# Reading an antibody interface with SdhE, change by change

The target is FAD assembly factor SdhE from Gammaproteobacteria.

Target sequence: MSELSKLRWRCRRGAKELDVMFERYLEKGYAQSSEADRQAFDKLLEIQDPKLLRYMLSQEAPDSQELLDIVSKIQSIPPN

Starting antibody Fv, numbered sequentially along each chain: VH: EVQLVESGGGLVQPGGSLRLSCAASGFSLGSHQMHWVRQAPGKGLEWVASIFPNIDSTSYADSVKGRFTISADTSKNTAYLQMNSLRAEDTAVYYCARNINFRFSYWGQGTLVTVSS VL: DIQMTQSPSSLSASVGDRVTITCRASQSINKYLAWYQQKPGKAPKLLIYSASNLESGVPSRFSGSRSGTDFTLTISSLQPEDFATYYCQQGYTTPATFGQGTKVEIK

Folding the sequences together gives this model.
């Protein structure tokens, strides 16, 4: 299983909003992301879904600058 | 240059409706969380609603939930606030504002809504 | 909801005075506190974000500080154009909430 396939599996959270945003990021933004952003994304995916959802919907501010930066990048990617 | 221009305010009777517009220029509205914040005459600031078009996320203050609907048309770079079942306590200047990293960096000039018999 | 308690509600000071305005959050908001200036008939203007960061174009006489859940806006040398009402705002959690405001009058 490729590293990208493993990453796609981690991005399936079962919450519609999360799944849509992460799939969009994987398709449109991940390849152009810096190593720092990719590492921050790995940390972001370890956050439990209730808090992760609050971050991604801008209902709670992230606890670190690196998480703030990656959340902002994912949010900036437009829908199809 | 970033600009936000509100319109659509006016005098309306209790129970009536208005739609406010916030025309944005100098940035793509879909990429930012947009907010409505209101200020009753002589009073402080009260957050009303937010929309983040790229992630299809909306939120509302309890005081307006079920009566107001925030929306956006990214092709027109414009956000809207549909206000139904208006009450006297909704009388305020309504500002649209752009959120950047959890603060309101840009504000429009405001549009006055007066709800009076 | 997070309540923001702002103090004082009004003050009068002379040009050149040091002015401080305080804001207390009802719970931790990390550094997610902003300060705004509002002049009569105008929209609020962002001065300070993340408790202590000066917004671009804002004069350096404005500063912000944090001690736990207590936040302070300081104007080091009050100028005539600083006559305004000042608001704090937490952006940590929805709903965003504001202090009730501090009116600064120049004598």
């Amino acid at each position: 299983m490729s590293e990208l396939s493993k990453l796609r599996w981690r991005c399936r959270r079962g919450a519609k909003e999360l799944d849509v945003m992460f799939e969009r990021y994987l398709e449109k933004g991940y390849a152009q992301s810096s190593e720092a952003d990719r590492q921050a994304f790995d940390k972001l995916l370890e956050i439990q879904d209730p808090k992760l959802l609050r971050y991604m919907l801008s209902q709670e501010a992230p606890d670190s600058q690196e998480l703030l930066d990656i959340v902002s990048k994912i949010q900036s990617i437009p829908p199809n | 240059e970033v600009q936000l221009v509100e319109s659509g305010g006016g005098l309306v009777q209790p129970g009536g409706s208005l739609r406010l517009s916030c025309a944005a220029s100098g940035f793509s509205l879909g990429s930012h969380q947009m907010h409505w914040v209101r200020q009753a005459p002589g009073k402080g600031l009260e957050w009303v609603a937010s929309i983040f078009p790229n992630i299809d996320s909306t939120s509302y203050a309890d005081s307006v939930k079920g009566r107001f609907t925030i929306s956006a048309d990214t092709s027109k770079n414009t956000a809207y606030l549909q206000m139904n079942s208006l009450r006297a306590e909704d009388t305020a200047v309504y500002y649209c504002a752009r959120n950047i990293n959890f603060r309101f960096s840009y504000w429009g000039q405001g549009t006055l809504v007066t709800v009076s018999s | 909801d997070i309540q923001m308690t702002q103090s004082p509600s009004s003050l009068s000071a002379s040009v050149g005075d040091r002015v401080t305005i305080t804001c207390r959050a009802s719970q931790s908001i990390n550094k997610y506190l902003a300060w705004y200036q509002q002049k009569p008939g105008k929209a609020p203007k962002l001065l300070i974000y993340s408790a202590s960061n000066l917004e671009s174009g804002v004069p350096s006489r404005f500063s912000g500080s944090r001690s736990g859940t207590d936040f302070t806006l300081t104007i080091s040398s009050l100028q005539p154009e600083d006559f305004a009402t000042y608001y704090c705002q937490q952006g940590y959690t929805t709903p965003a909430t504001f202090g009730q405001g501090t009116k600064v009058e120049i004598k």

Every structure and binding outcome here is a computed prediction, not an experimental observation.

## Candidate 1: heavy Phe52Asn

What happens when a small, polar side chain replaces this ring in CDR-H2?

Result: The change is predicted to diminish binding sharply. Heavy Phe52 rests against target Gln75, whereas asparagine finds no lasting contact, so the position seems to need nonpolar bulk. The starting sequence remains the working design.

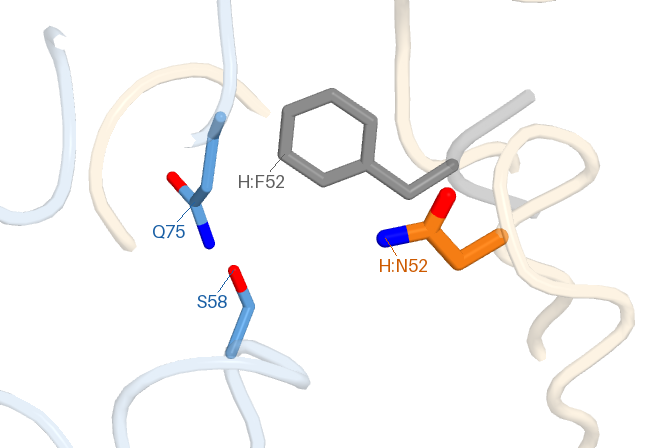
Heavy Phe52Asn near target Ser58 and Gln75, with the old side chain gray, the new one orange and target residues blue. Here and below, any dashes link polar atoms that lie close in one sampled model; the text goes by what most predictions agree on, which may be fewer bonds.

## Candidate 2: heavy Asn101Ile

How does the complex respond to a purely hydrophobic residue at this CDR-H3 position?

Result: Isoleucine is predicted to destabilize the complex greatly and is dropped. Heavy Asn101 both lies against target Leu68 and hydrogen bonds to target Ser72. Isoleucine keeps only the first contact, suggesting that this stretch of helix calls for a polar tip as well as packing.

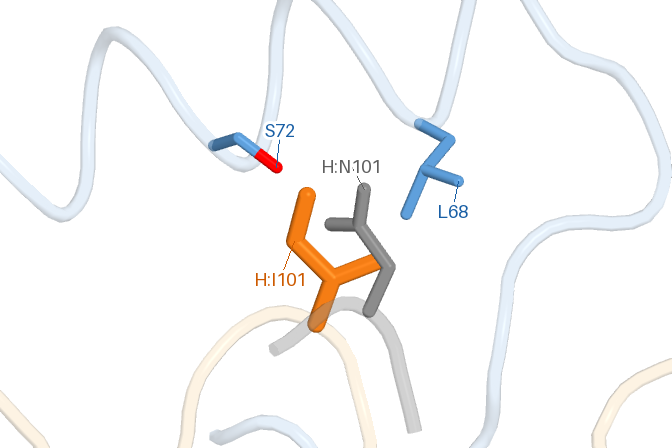
Heavy Asn101Ile beside target Leu68 and Ser72.

## Candidate 3: light Tyr92Lys

What does trading a ring for a positive charge do in CDR-L3?

Result: Lysine is predicted to boost binding and joins the working design. Light Tyr92 leans on target Ala61 and shares a backbone-to-backbone hydrogen bond with it. Lysine retains that bond, adds another to the Ala61 backbone, and forms salt bridges with target Glu60 and Asp63. Matching the charge of this acidic loop probably outweighs the lost packing.

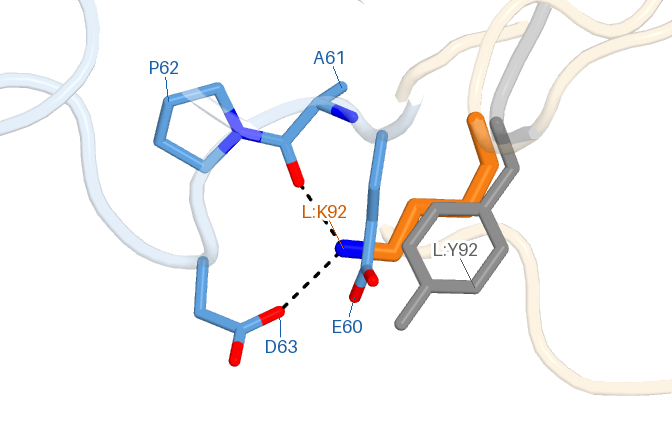
Light Tyr92Lys with target Glu60, Ala61, Pro62 and Asp63.

## Candidate 4: heavy Gln33Pro

What follows when proline replaces a hydrogen-bonding side chain in CDR-H1?

Result: Predicted binding is essentially unchanged, and glutamine stays. Heavy Gln33 hydrogen bonds to target Ser58, which proline only grazes. Heavy Ser57 also loses its packing against target Leu57. Neither contact appears to count for much here.

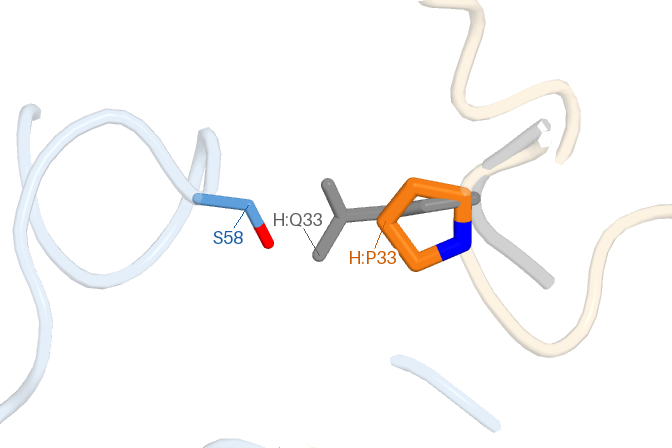
Heavy Gln33Pro next to target Ser58.

## Candidate 5: heavy Phe52Tyr + light Tyr32Phe

What if one ring gains a hydroxyl while another, in CDR-L1, loses one?

Result: The pair is predicted to leave the complex about as stable as before and is not adopted. Heavy Tyr52 meets target Gln75 just as phenylalanine does. Light Tyr32 contacts target Ala61 and hydrogen bonds to the backbone of target Pro62; phenylalanine gives up that bond but lies against target Ala61, Pro62 and Leu68. Light Asn30 gains a hydrogen bond to target Asp63. The rings may matter more than their hydroxyls.

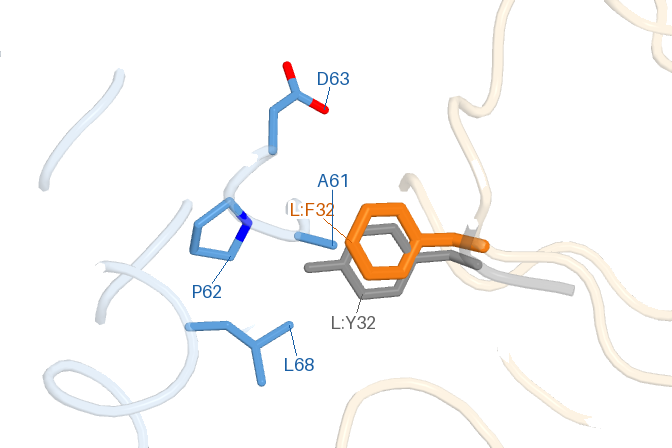
Light Tyr32Phe among target Ala61, Pro62, Asp63 and Leu68.

## Candidate 6: heavy Ile55Arg + light Tyr32Gly

How does the design fare with a charge added in CDR-H2 and a side chain removed from CDR-L1?

Result: Together these changes are predicted to diminish binding severely, and both are discarded. The working design sets heavy Ile55 against target Met21 and Leu57, and light Tyr32 against target Ala61 and Pro62. The candidate has no reliable modelled position on the target, so its contacts are unknown. A charge in a hydrophobic patch and a missing ring are both plausible causes.

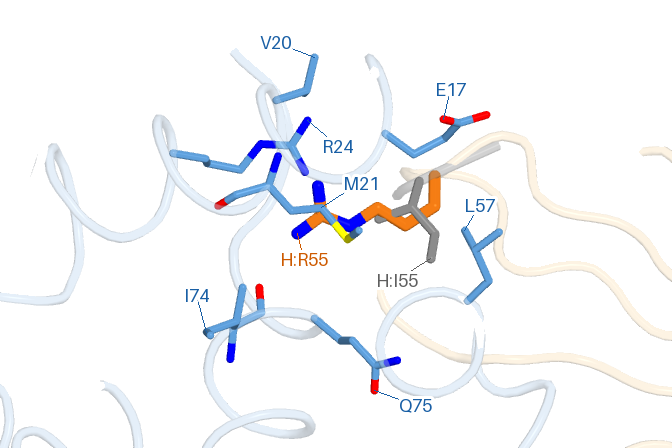
Heavy Ile55Arg, laid onto the earlier design's pose, with target Glu17, Val20, Met21, Arg24, Leu57, Ile74 and Gln75.

## Candidate 7: heavy Phe52Leu + heavy Asn101Lys

What comes of leucine in CDR-H2 alongside lysine in CDR-H3?

Result: This combination is predicted to stabilize the complex, and both changes enter the working design. Heavy Lys101 keeps asparagine's contact with target Leu68 and exchanges the hydrogen bond to target Ser72 for a salt bridge with target Asp69. Heavy Leu52 touches target Leu57 instead of Gln75, while heavy Ile55 and Ser57 lose their packing on that leucine. Light Thr94 gains a hydrogen bond to the backbone of target Ser58.

Lysine offers a nonpolar stem and a polar tip, and leucine remains hydrophobic, which fits the earlier lessons at both positions. Their separate contributions are unknown.

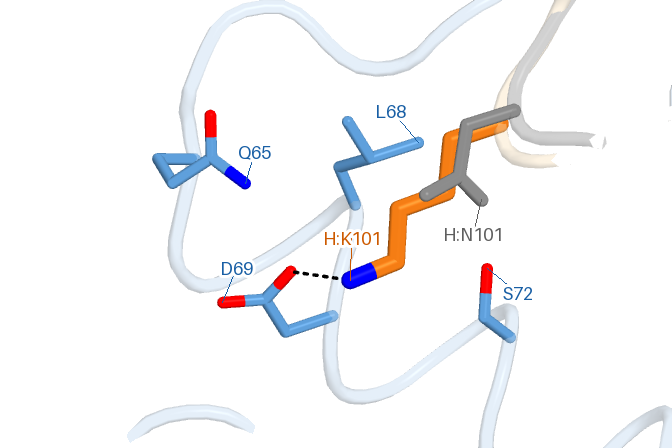
Heavy Asn101Lys with target Gln65, Leu68, Asp69 and Ser72.

## Candidate 8: heavy Asn54Thr + heavy Ser57Phe

What is the effect of placing a threonine and a phenylalanine in CDR-H2?

Result: The two are predicted to boost binding and are carried forward. Heavy Ser57 scarcely reaches target Leu57, but phenylalanine covers both it and target Gln59. Heavy Thr54 preserves asparagine's backbone hydrogen bond to target Arg24 and its bond to the backbone of target Gln75. It packs against target Ser76 and Ile77 instead of bonding to their backbones, and leaves target Pro79.

Nearby, heavy Gln33 bonds to target Ser58, heavy Ile55 meets target Glu17, and heavy Leu52 shifts from target Leu57 to Gln75. The added ring may supply the gain by burying more surface, though neither change is tested alone.

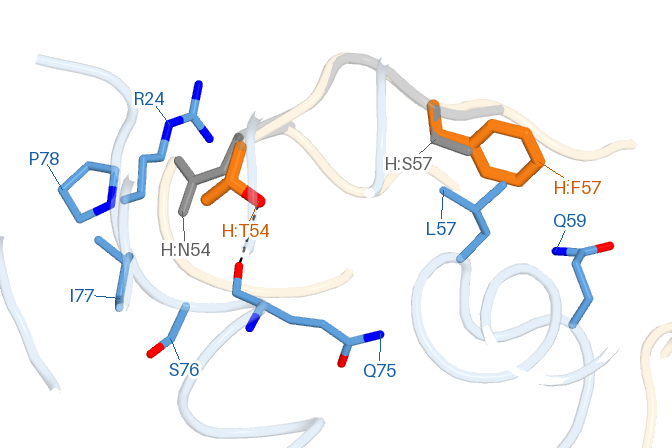
Heavy Asn54Thr + heavy Ser57Phe with target Arg24, Leu57, Gln59, Gln75, Ser76, Ile77 and Pro78.

## Candidate 9: heavy Thr54Tyr + light Asn30Phe

What happens when rings replace small polar residues in CDR-H2 and CDR-L1?

Result: These changes are predicted to destabilize the complex, so neither is kept. Heavy Tyr54 lies against target Met21, Arg24 and Pro79 but lacks threonine's hydrogen bonds to target Arg24 and Gln75. Light Phe30 merely touches target Asp63, whose backbone asparagine bonds to. Heavy Gln33 and light Thr94 also lose their bonds to target Ser58. The new packing apparently does not repay the missing hydrogen bonds.

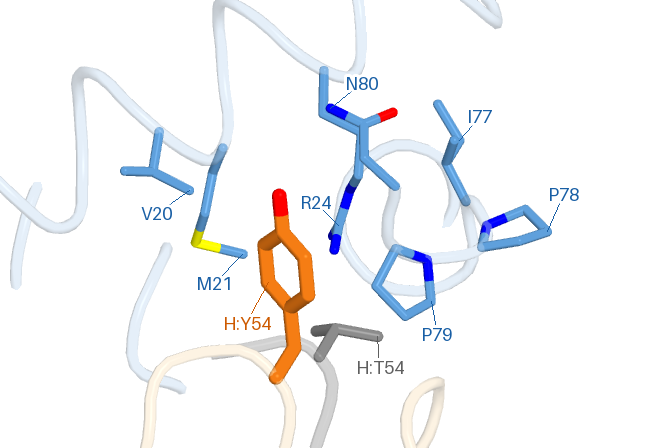
Heavy Thr54Tyr with target Val20, Met21, Arg24, Ile77, Pro78, Pro79 and Asn80.

## Candidate 10: light Thr93Ile

What does a more hydrophobic neighbor of light Lys92 do?

Result: No real change in binding is predicted, and threonine remains. Both side chains only brush target Gln59 and Glu60, so the position probably contributes little. A new contact between heavy Thr54 and target Pro78 brings no evident benefit.

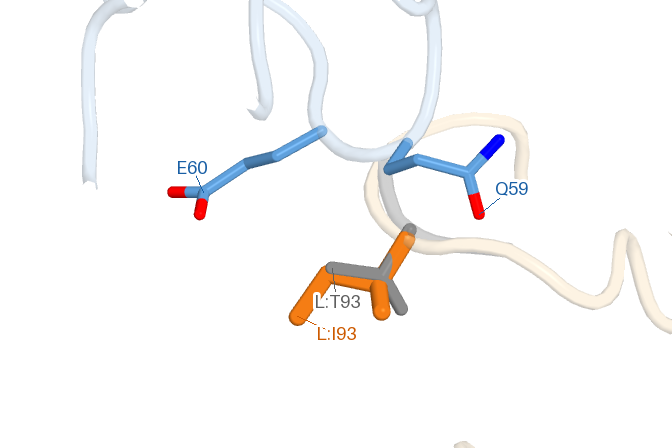
Light Thr93Ile near target Gln59 and Glu60.

## Candidate 11: heavy Thr54Asn + light Tyr32Trp

How does restoring asparagine combine with a larger ring in CDR-L1?

Result: Predicted stability holds level, and the working design stands. Heavy Asn54 keeps threonine's bonds to target Arg24 and Gln75, adds one to the backbone of target Ile77 and reaches target Pro79. Light Trp32 retains tyrosine's hydrogen bond to target Pro62 and its packing on target Ala61 and Leu68, and extends to target Ser64 and Gln65. However, both it and heavy Phe102 lose packing on target Pro62, so gains and losses may cancel.

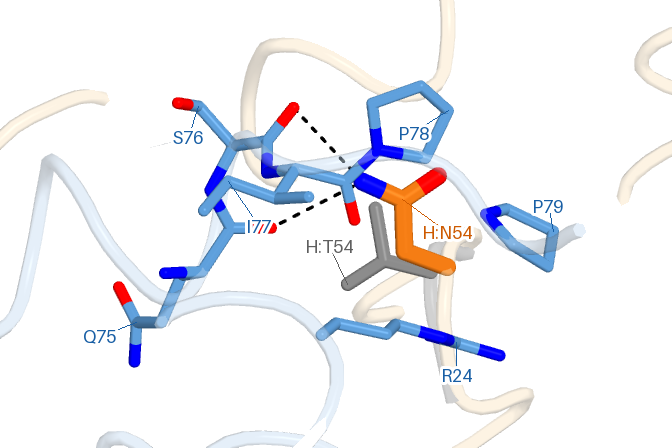
Heavy Thr54Asn with target Arg24, Gln75, Ser76, Ile77, Pro78 and Pro79.

## Candidate 12: heavy Thr54Trp + heavy Phe102Asp

What if CDR-H2 gains a large ring while CDR-H3 swaps one for an acid?

Result: The pair is predicted to diminish binding and is set aside. Heavy Trp54 touches target Met21 and Gln75 but, like tyrosine, forfeits threonine's hydrogen bonds. Heavy Phe102 nestles among target Ser58, Glu60, Ala61, Pro62 and Leu68, whereas aspartate holds no stable contact and may be repelled by the acidic loop. Either change could account for the decline.

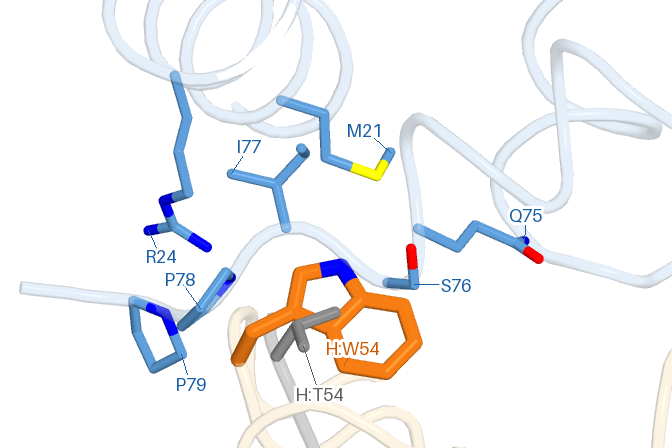
Heavy Thr54Trp with target Met21, Arg24, Gln75, Ser76, Ile77, Pro78 and Pro79.

## Candidate 13: heavy Thr54Asn + light Lys31Asn

What do asparagines do at these CDR-H2 and CDR-L1 positions?

Result: Binding is predicted to stay much the same, and neither is adopted. Heavy Asn54 maintains the bond to target Arg24 and bonds to the backbones of target Gln75, Ser76 and Ile77. Light Asn31 loses lysine's hydrogen bond to target Gln65 and finds no other partner. That bond seems dispensable, unless the heavy-chain change offsets its loss.

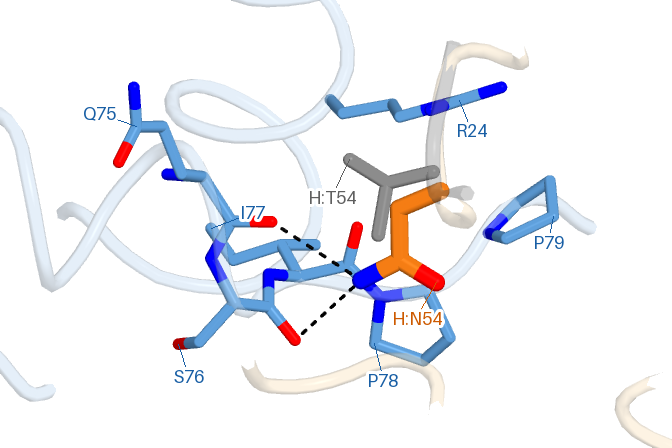
Heavy Thr54Asn beside target Arg24 and the stretch from Gln75 to Pro79.

## Candidate 14: heavy Thr54Asn + light Thr94Ser

What follows when the same asparagine accompanies a smaller side chain in CDR-L3?

Result: The complex is predicted to be neither stabilized nor destabilized appreciably, so both threonines stay. Heavy Asn54 again bonds to target Arg24, Gln75 and Ile77. Light Ser94 loses threonine's bond to the backbone of target Ser58 but keeps its packing and backbone-to-backbone bond with target Gln59. Heavy Ser59 and light Asn30 lose bonds to target Gln59 and Asp63, respectively.

Three neutral candidates with heavy Asn54 hint that heavy Phe57 supplies most of the gain in candidate 8, although each carries a second change.

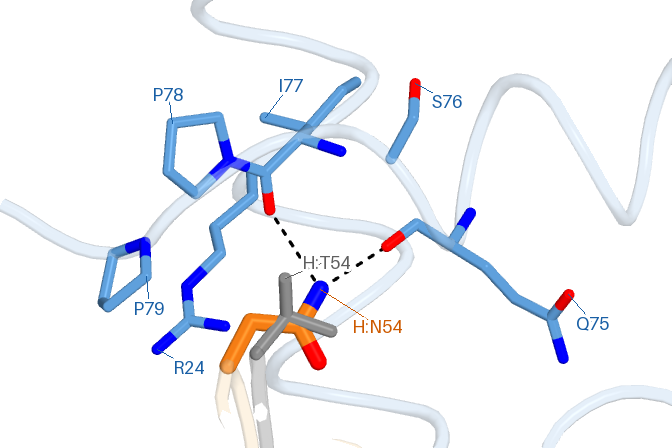
Heavy Thr54Asn shown against target Arg24 and Gln75 through Pro79.

## Candidate 15: heavy Thr54Ser + light Lys31Phe

How does trimming a methyl group in CDR-H2 combine with adding a ring in CDR-L1?

Result: The predicted effect on binding is negligible, and the working design is retained. Heavy Ser54 keeps the hydrogen bonds to target Arg24 and Gln75 while losing packing on target Ser76 and Ile77. Light Phe31 trades lysine's bond to target Gln65 for packing on target Ser64, Gln65 and Leu68. At heavy position 54, the hydrogen bonds appear to matter more than the packing.

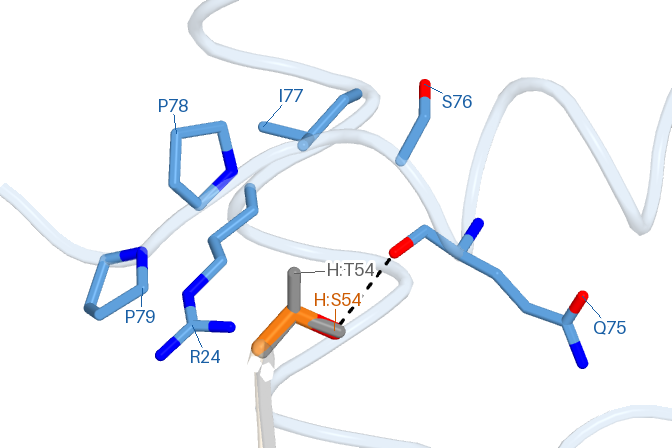
Heavy Thr54Ser with target Arg24, Gln75, Ser76, Ile77, Pro78 and Pro79.

## Candidate 16: heavy Ile55Phe

What does a larger hydrophobic side chain do beside target Met21?

Result: Phenylalanine is predicted to destabilize the complex, so isoleucine stays. The ring keeps isoleucine's contacts with target Glu17 and Met21 and adds target Val20. Yet heavy Thr54 loses its bond to target Arg24, heavy Gln33 loses its bond to target Ser58, and heavy Leu52 moves from target Gln75 to Leu57. The extra bulk probably nudges the loop out of place.

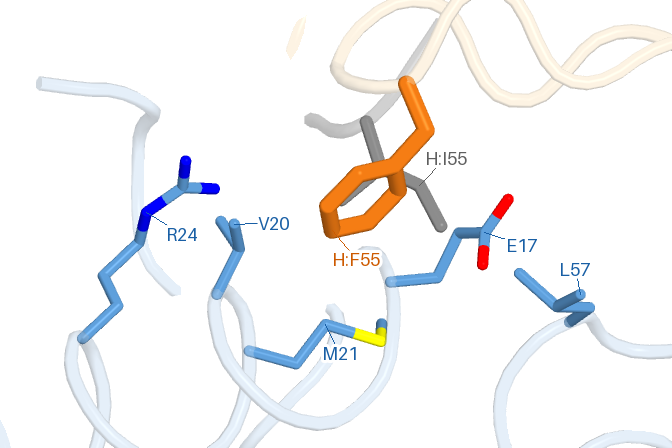
Heavy Ile55Phe with target Glu17, Val20, Met21, Arg24 and Leu57.

## Candidate 17: light Tyr32Leu + light Lys92Asn

What happens with leucine in CDR-L1 and a neutral amide in CDR-L3?

Result: This pairing is predicted to diminish binding and is not kept. Light Leu32 only skims target Ala61 and Leu68, losing tyrosine's packing and its bond to target Pro62. Light Asn92 retains just the backbone-to-backbone bond with target Ala61, without the salt bridges to target Glu60 and Asp63. Heavy Gln33 and light Asn30 also lose hydrogen bonds. Candidate 3 suggests that the missing charge matters, but the missing ring may too.

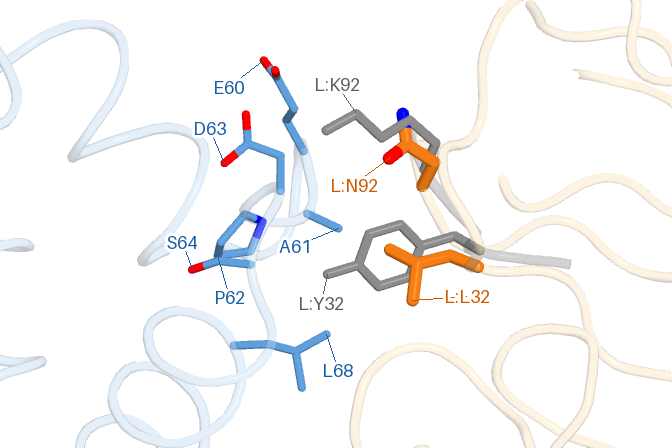
Light Lys92Asn + light Tyr32Leu with target Glu60, Ala61, Pro62, Asp63, Ser64 and Leu68.

## The resulting design

The best design overall is candidate 8, which carries heavy Phe52Leu + heavy Asn54Thr + heavy Ser57Phe + heavy Asn101Lys + light Tyr92Lys. It is predicted to bind far more strongly than the starting antibody, with a confidently modelled interface.

Final sequence: VH: EVQLVESGGGLVQPGGSLRLSCAASGFSLGSHQMHWVRQAPGKGLEWVASILPTIDFTSYADSVKGRFTISADTSKNTAYLQMNSLRAEDTAVYYCARNIKFRFSYWGQGTLVTVSS VL: DIQMTQSPSSLSASVGDRVTITCRASQSINKYLAWYQQKPGKAPKLLIYSASNLESGVPSRFSGSRSGTDFTLTISSLQPEDFATYYCQQGKTTPATFGQGTKVEIK

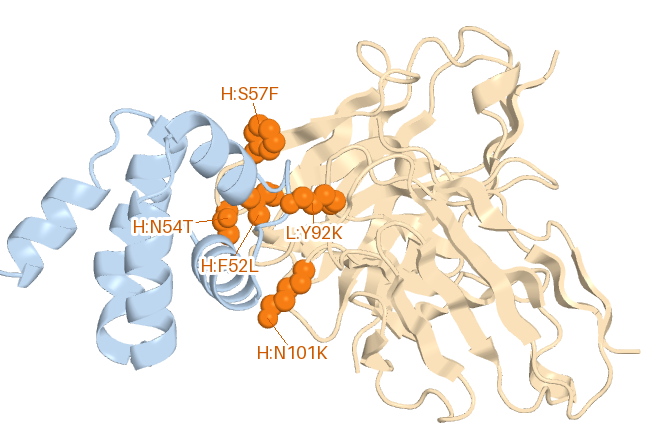
The whole final complex, with the target pale blue, the binder pale orange and side chains that differ from the start as orange spheres.

## What SdhE wants from a binder

The predictions favor positive charges facing the target's acids: light Lys92 between target Glu60 and Asp63, and heavy Lys101 reaching across target Leu68 to Asp69. Only the first is supported by a change made alone. They also favor aromatic rings at light 32 and heavy 102, around target Ala61, Pro62 and Leu68, and probably at heavy 57, over target Leu57 and Gln59.

Elsewhere in CDR-H2, the predictions favor nonpolar bulk at heavy 52 near target Gln75, isoleucine at heavy 55 against target Met21, and a small polar residue at heavy 54 that preserves the hydrogen bonds to target Arg24 and Gln75. Heavy 33 and light 31, 93 and 94 appear more tolerant.

The clearest things to avoid are asparagine at heavy 52, isoleucine at heavy 101 and phenylalanine at heavy 55. Paired changes also argue, less certainly, against rings at heavy 54 or light 30, arginine at heavy 55, aspartate at heavy 102, and removing the ring at light 32 or the charge at light 92.